Our target is an HP0268 domain-containing protein from Helicobacter, and the sequence we use may be just one domain of it. The site lies along its beta strands and neighboring loops, a mix of histidines, tyrosines and aliphatic side chains.

Here is the target: MELKLAKNAHKSKVTTKTTCEDVLKKCTQGINIFYFDKENSHKDMQKACAFFQKAGHSTHLHEVRYGIDEESYIYELHII

And here is our starting design, a 71-residue minibinder: MLSRKELIIKRLKKLLKKMTDKRHRRNVRNQIEILKEVSEKRAPKHFKQWVEFNYGKNKKLYKEFMKILKQ

This is the structural model for those sequences.
């Protein structure tokens, strides 16, 4: 399953992609907070959470806003 | 005796009372709840990762959060 990383995290105009498997690998390396673009649907973010939960993790998914526009956000995902 | 995780949470709650910005307050409340579920061993690193991403370019708040981590 592919996930689109938040552009702010990479300061890039090109969408950078990752996978649930790569994210899980990074969790074993001690990286437990990930940021995803709003172009990922809520349904896809829920499926990603289910993947990590099936792998034995608790997940917390939040929308984080940096501007005054309620539609300008990124996903913040904690994998515990 | 309070663990290091519990001290971080206690200090975040204290800072939260002094904060006025609605978005920063929401971010801190969310982090407090998440830290309650993080293991004692991982909590300081988990908190530091969160601070670096969200406040690494906000010198004032970064300094406040890093003081909390140092004890």
């Amino acid at each position: 399953m592919e996930l689109k990383l938040a552009k702010n995290a990479h300061k890039s105009k090109v969408t950078t992609k990752t996978t649930c498997e790569d994210v899980l690998k990074k969790c074993t390396q001690g990286i437990n907070i990930f940021y995803f673009d709003k172009e990922n649907s809520h349904k896809d973010m829920q499926k990603a959470c289910a993947f990590f939960q099936k792998a034995g993790h608790s997940t917390h998914l939040h929308e984080v806003r940096y501007g005054i526009d309620e539609e300008s956000y990124i996903y913040e995902l904690h994998i515990i | 005796m309070l663990s290091r995780k519990e001290l971080i949470i206690k200090r975040l709650k204290k800072l939260l009372k002094k904060m006025t910005d609605k978005r920063h307050r929401r971010n801190v409340r969310n982090q407090i709840e998440i830290l309650k579920e993080v293991s004692e061993k991982r909590a300081p690193k988990h908190f530091k990762q969160w601070v670096e991403f969200n406040y690494g370019k906000n010198k004032k708040l970064y300094k406040e959060f890093m003081k909390i981590l140092k004890q």

The binder's second helix runs past target H60, H62 and G67, and its third meets target N32, I33, Y35, E76 and H78. Every structure and ranking here is computed, reflecting the predicted quality of the interface, and none has been checked by experiment. At each step we compare a variant with the best design so far, which we'll call the parent.

We begin with three swaps together, R23V, E37Y and N54V, and the design ranks far worse. In the parent, binder R23 and E37, on helix 2, hydrogen-bond to the backbone of target G67 and to H60. Binder N54, on helix 3, bonds to target Y35, Y66 and E76. Valine's side chain cannot make such bonds, and tyrosine is much bulkier than glutamate. The variant has no reliable placement on the target, and we cannot single out one swap.

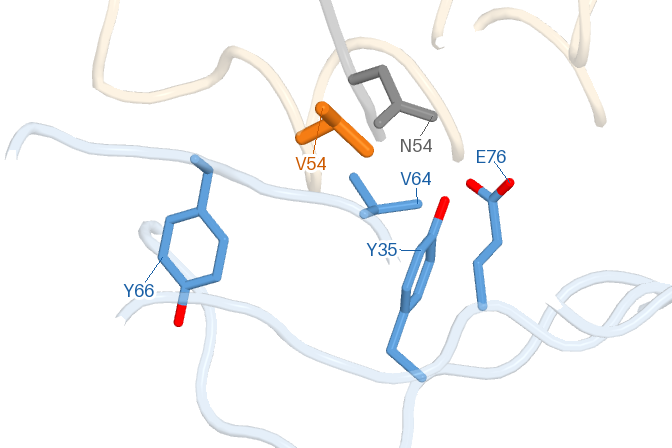
N54V beside target Y35, V64, Y66 and E76, with the old side chain in gray, the new one in orange and target residues in blue. Here and below, any dashes link polar atoms that lie close in one sampled model; only those that persist from model to model count as bonds in the text.

Next comes G56P, in a binder loop, which ranks worse. Neither residue keeps a steady contact with the target, so contacts don't explain this. Glycine allows backbone angles that proline forbids, and the loop may need that freedom.

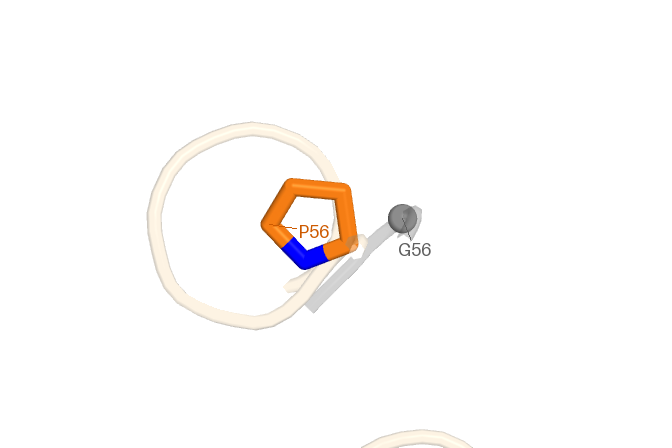
G56P, with no target residue near enough to draw.

On helix 3 we try F53L, and it ranks worse than the parent. The phenylalanine rests against target A9, Y35 and I74. Leucine keeps Y35 and picks up I33, but loses A9 and I74. In this parent, the smaller side chain may cover the hydrophobic patch less well.

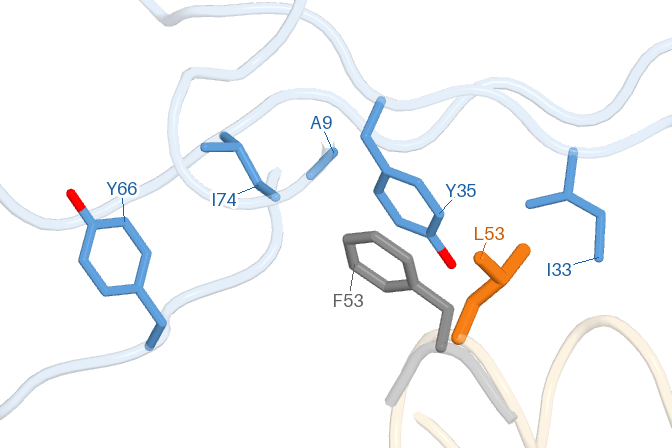
F53L with target A9, I33, Y35, Y66 and I74.

Now take N30S, K45P and Q49S, a combination that ranks far worse. Binder N30 had leaned on target H62, K45 had grazed Q29 and G30, and Q49 had hydrogen-bonded to the backbone of G30 and N32. The new design finds no dependable position. Serine may be too short for those contacts, and proline may disturb helix 3, but the effects cannot be separated.

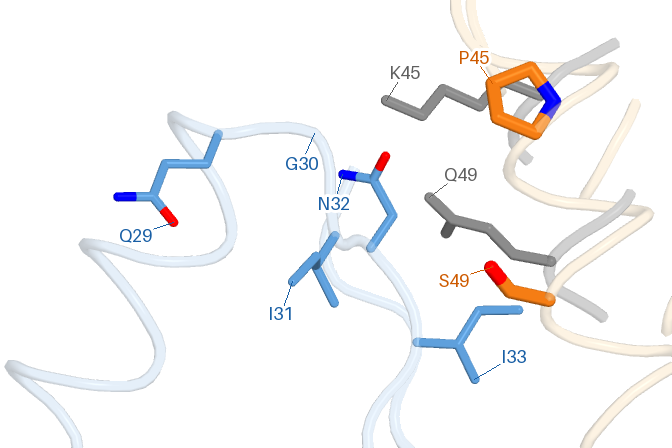
Q49S and K45P with target Q29, G30, I31, N32 and I33.

With K57E, the ranking is about the same, and we keep the parent. This binder loop position has no lasting contact with the target as either lysine or glutamate, which may be why reversing its charge matters so little.

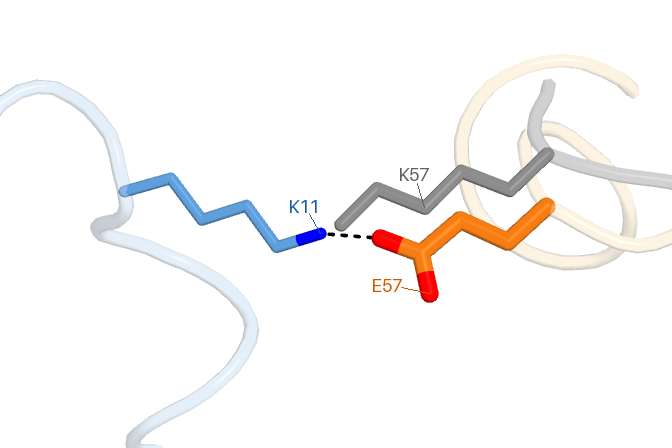
K57E with target K11.

The swap H46N ranks far worse. From helix 3, the binder's histidine lies against target N32, I33 and H78, and also hydrogen-bonds to H78. Asparagine can form hydrogen bonds too, yet the prediction no longer settles on a trustworthy complex. Since this is a lone swap, we can infer that the ring's shape and reach matter, beyond simply being polar.

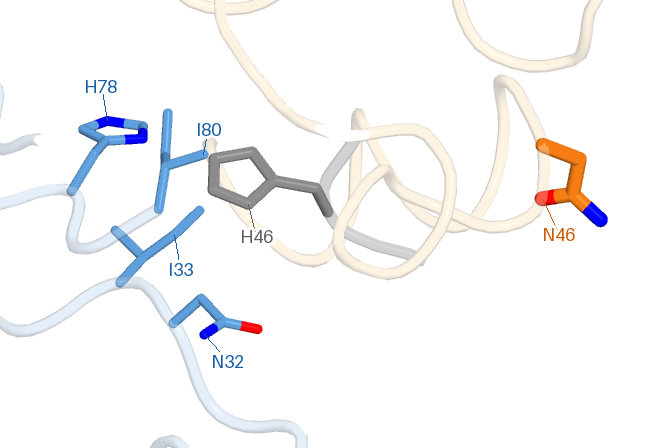
H46N, laid onto the earlier design's pose, with target N32, I33, H78 and I80.

Back on helix 2, E37D ranks better. Glutamate hydrogen-bonds to target H60, and aspartate, one methylene shorter, keeps that bond while also settling against target I80. The shorter acid seems to fit this spot more snugly. We carry D37 forward in a new parent.

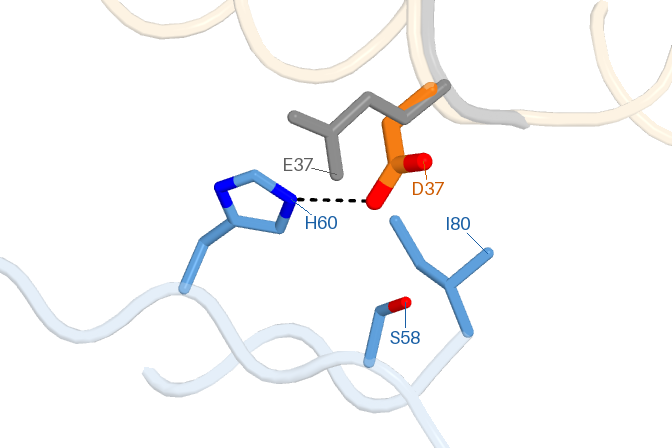
E37D with target S58, H60 and I80.

For F53Y, the ranking is essentially level. In the current parent, binder F53 sits against target Y35, and tyrosine does likewise, so the added hydroxyl appears to be tolerated without helping. A close approach between two positive charges, binder K57 and target K11, disappears with no evident benefit. Phenylalanine stays.

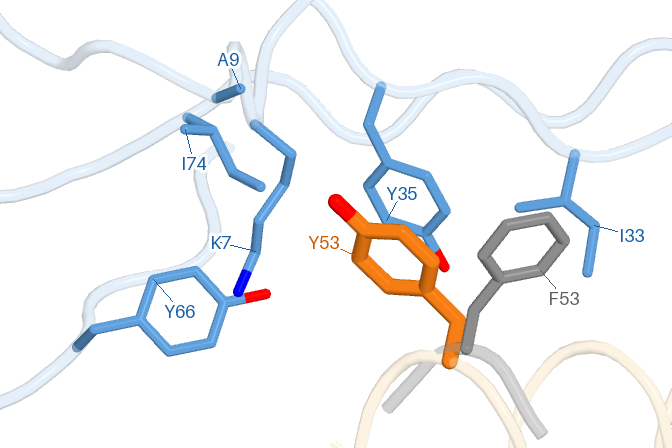
F53Y with target K7, A9, I33, Y35, Y66 and I74.

Then we make V38Y, and the result ranks far worse. The valine, in the binder loop after helix 2, nestles against target I80, one small hydrophobic side chain on another. With tyrosine there, the binder cannot be placed with any certainty. A plausible reading is that the ring needs more room than this spot offers.

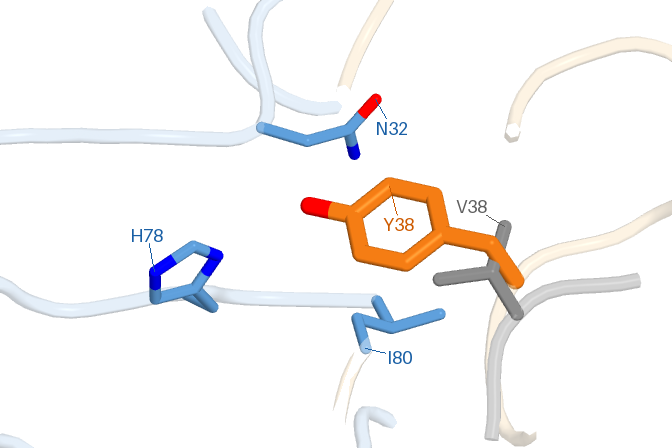
V38Y with target N32, H78 and I80.

N30E, on helix 2, ranks worse. Both asparagine and glutamate lie against target H62, and binder K57 again loses its closeness to target K11, so the contacts offer no clear cause. The added length or negative charge may suit this position poorly.

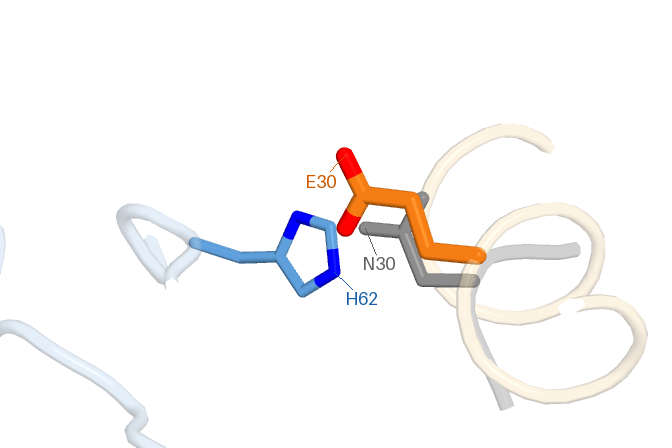
N30E with target H62.

Our next step combines I34L, V38I and R42K, and it ranks far worse. In the parent, binder I34 fits against target H60 and H78, V38 meets I80, and R42 only brushes N32 and I80. Each swap keeps its chemical class, yet no convincing arrangement of the complex emerges. Exact shape may count in this region, though we cannot say which swap is responsible.

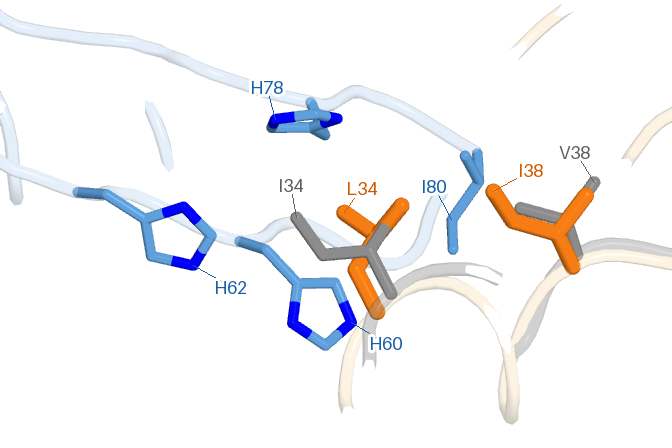
I34L and V38I with target H60, H62, H78 and I80.

Returning to binder position 37, we find that D37F ranks far worse. Phenylalanine still touches target H60, but gives up aspartate's hydrogen bond to it and the contact with I80. Farther along the helix, binder R23 comes away from target R65. This position appears to favor a compact hydrogen-bonding group over a large ring.

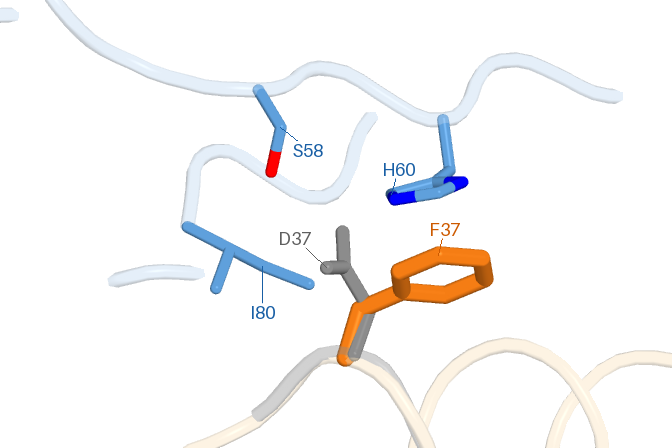
D37F with target S58, H60 and I80.

On helix 3, N54R ranks better. In the parent, asparagine hydrogen-bonds to target Y35 and E76. Arginine lays its long side chain against Y35 and V64 and forms a salt bridge with E76, so it plausibly serves both the nonpolar surface and the acid. Binder Q49 also gains contact with target I33, and the like-charge pairing of binder K57 with target K11 goes away. R54 joins D37 in the parent.

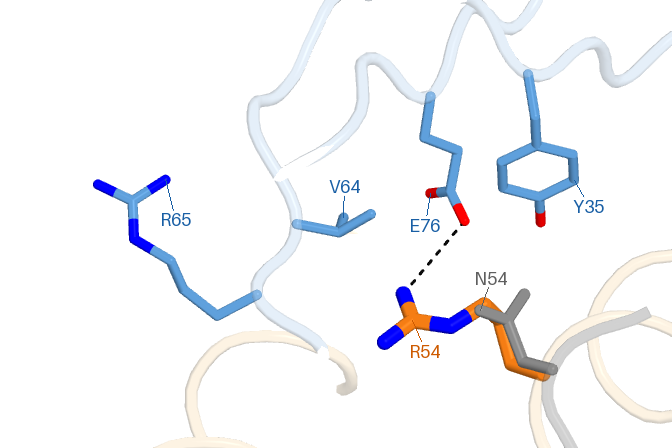
N54R with target Y35, V64, R65 and E76.

Here are three swaps along helix 2, R23Q, R26Y and N30Q, which together rank worse. Binder R23 had rested on target R65 and bonded to the G67 backbone, whereas glutamine holds no steady contact. Position 26 trades a glancing touch on target E63 for one on H62, and Q30 only skims H62, where asparagine sat against it. Binder Q49 loses target I33 as well. The helix seems less engaged, though no swap is isolated.

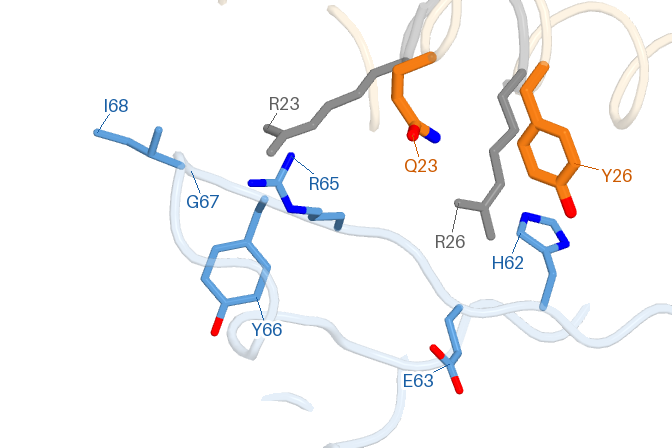
R23Q and R26Y with target H62, E63, R65, Y66, G67 and I68.

Now we combine K17S, N27A and F53L, and this design ranks better. Binder positions 17, on helix 1, and 27, on helix 2, make no steady target contact before or after. Leucine 53 meets target I33 and Y35, just as phenylalanine does in this parent. The contacts change elsewhere: binder W50 now lies against target I33 and H78 and hydrogen-bonds to E76. Meanwhile, binder H46 loses target N32, and R54 loses Y35 and its salt bridge.

Helix 3 may have shifted to bring the tryptophan in. Remember that F53L alone ranked worse on an earlier parent, so its effect may depend on context, and we cannot credit any one swap. All three go forward.

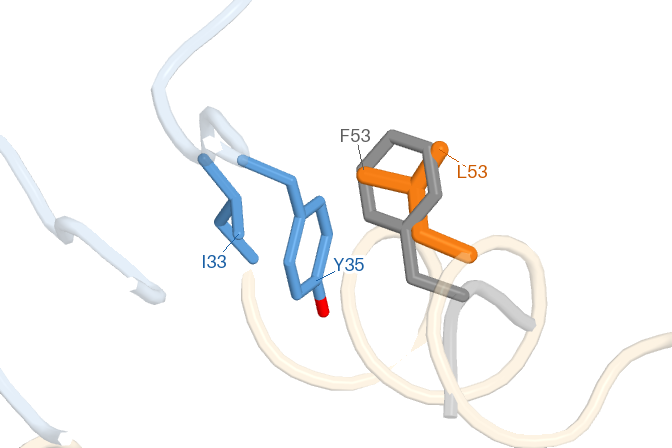
F53L with target I33 and Y35.

With R23S, I34R and W50Y, the design ranks far worse. Serine 23 loses arginine's contacts with target R65 and G67. Arginine 34 keeps isoleucine's contacts with target H60 and H78, adding hydrogen bonds to H62 and H78 and a salt bridge with E76. Tyrosine 50 stays against target I33 and H78 but lacks tryptophan's bond to E76. Binder D37 also loses its bond to target S58, and R54 leaves V64. The new polar contacts may not repay these losses, or the cost of burying a charge, but the blame cannot be divided.

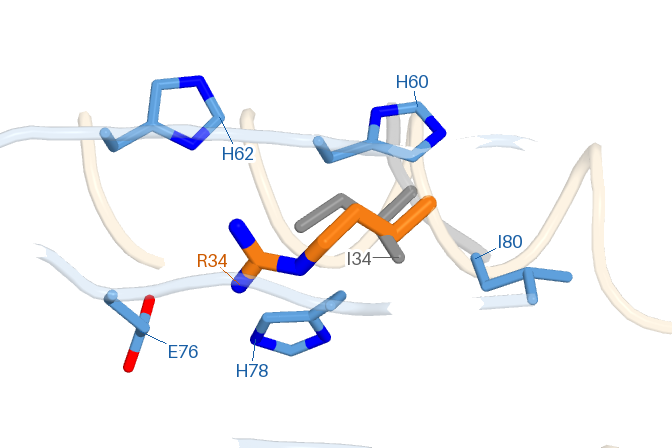
I34R with target H60, H62, E76, H78 and I80.

That leaves the design carrying K17S, N27A, E37D, F53L and N54R as the best overall. It ranks far better than the start, and its interface is predicted with confidence.

Its sequence is: MLSRKELIIKRLKKLLSKMTDKRHRRAVRNQIEILKDVSEKRAPKHFKQWVELRYGKNKKLYKEFMKILKQ

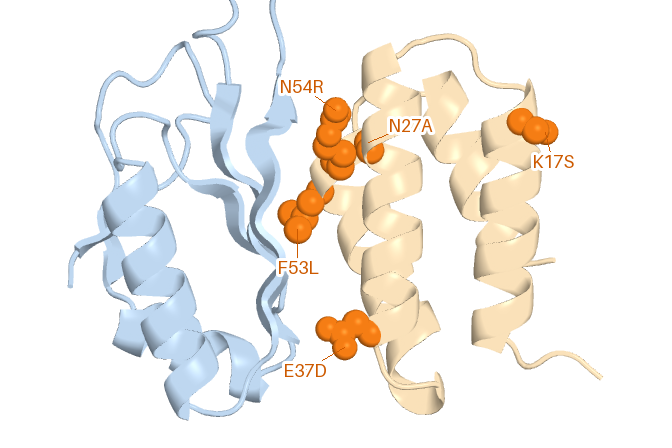
The whole final complex, with the target in pale blue, the binder in pale orange and side chains that differ from the start as orange spheres.

So what does this target want? On the binder's second helix, the predictions favor a short acid at 37, hydrogen-bonding to target S58 and H60, and asparagine over glutamate at 30, against H62. Just beyond the helix, they favor a small hydrophobic residue at 38, against target I80. Binder R23, reaching target R65 and G67, and I34, against H60 and H78, look worth keeping, though they were only changed in groups.

On the third helix, the predictions favor histidine at 46, against target I33 and H78, and arginine at 54, which ends up against V64. Binder Q49 bonds to the target backbone at G30, N32 and I33, and W50 offers a broad ring to I33 and H78 and a hydrogen bond to E76, though neither was tested alone. Position 53 suits a hydrophobic or aromatic side chain facing target Y35, with the best size apparently depending on the rest of the binder.

The predictions argue against bulky rings at binder positions 37 and 38, asparagine at 46 and proline at 56. They also suggest caution with several simultaneous swaps among the contact residues, even ones that look conservative.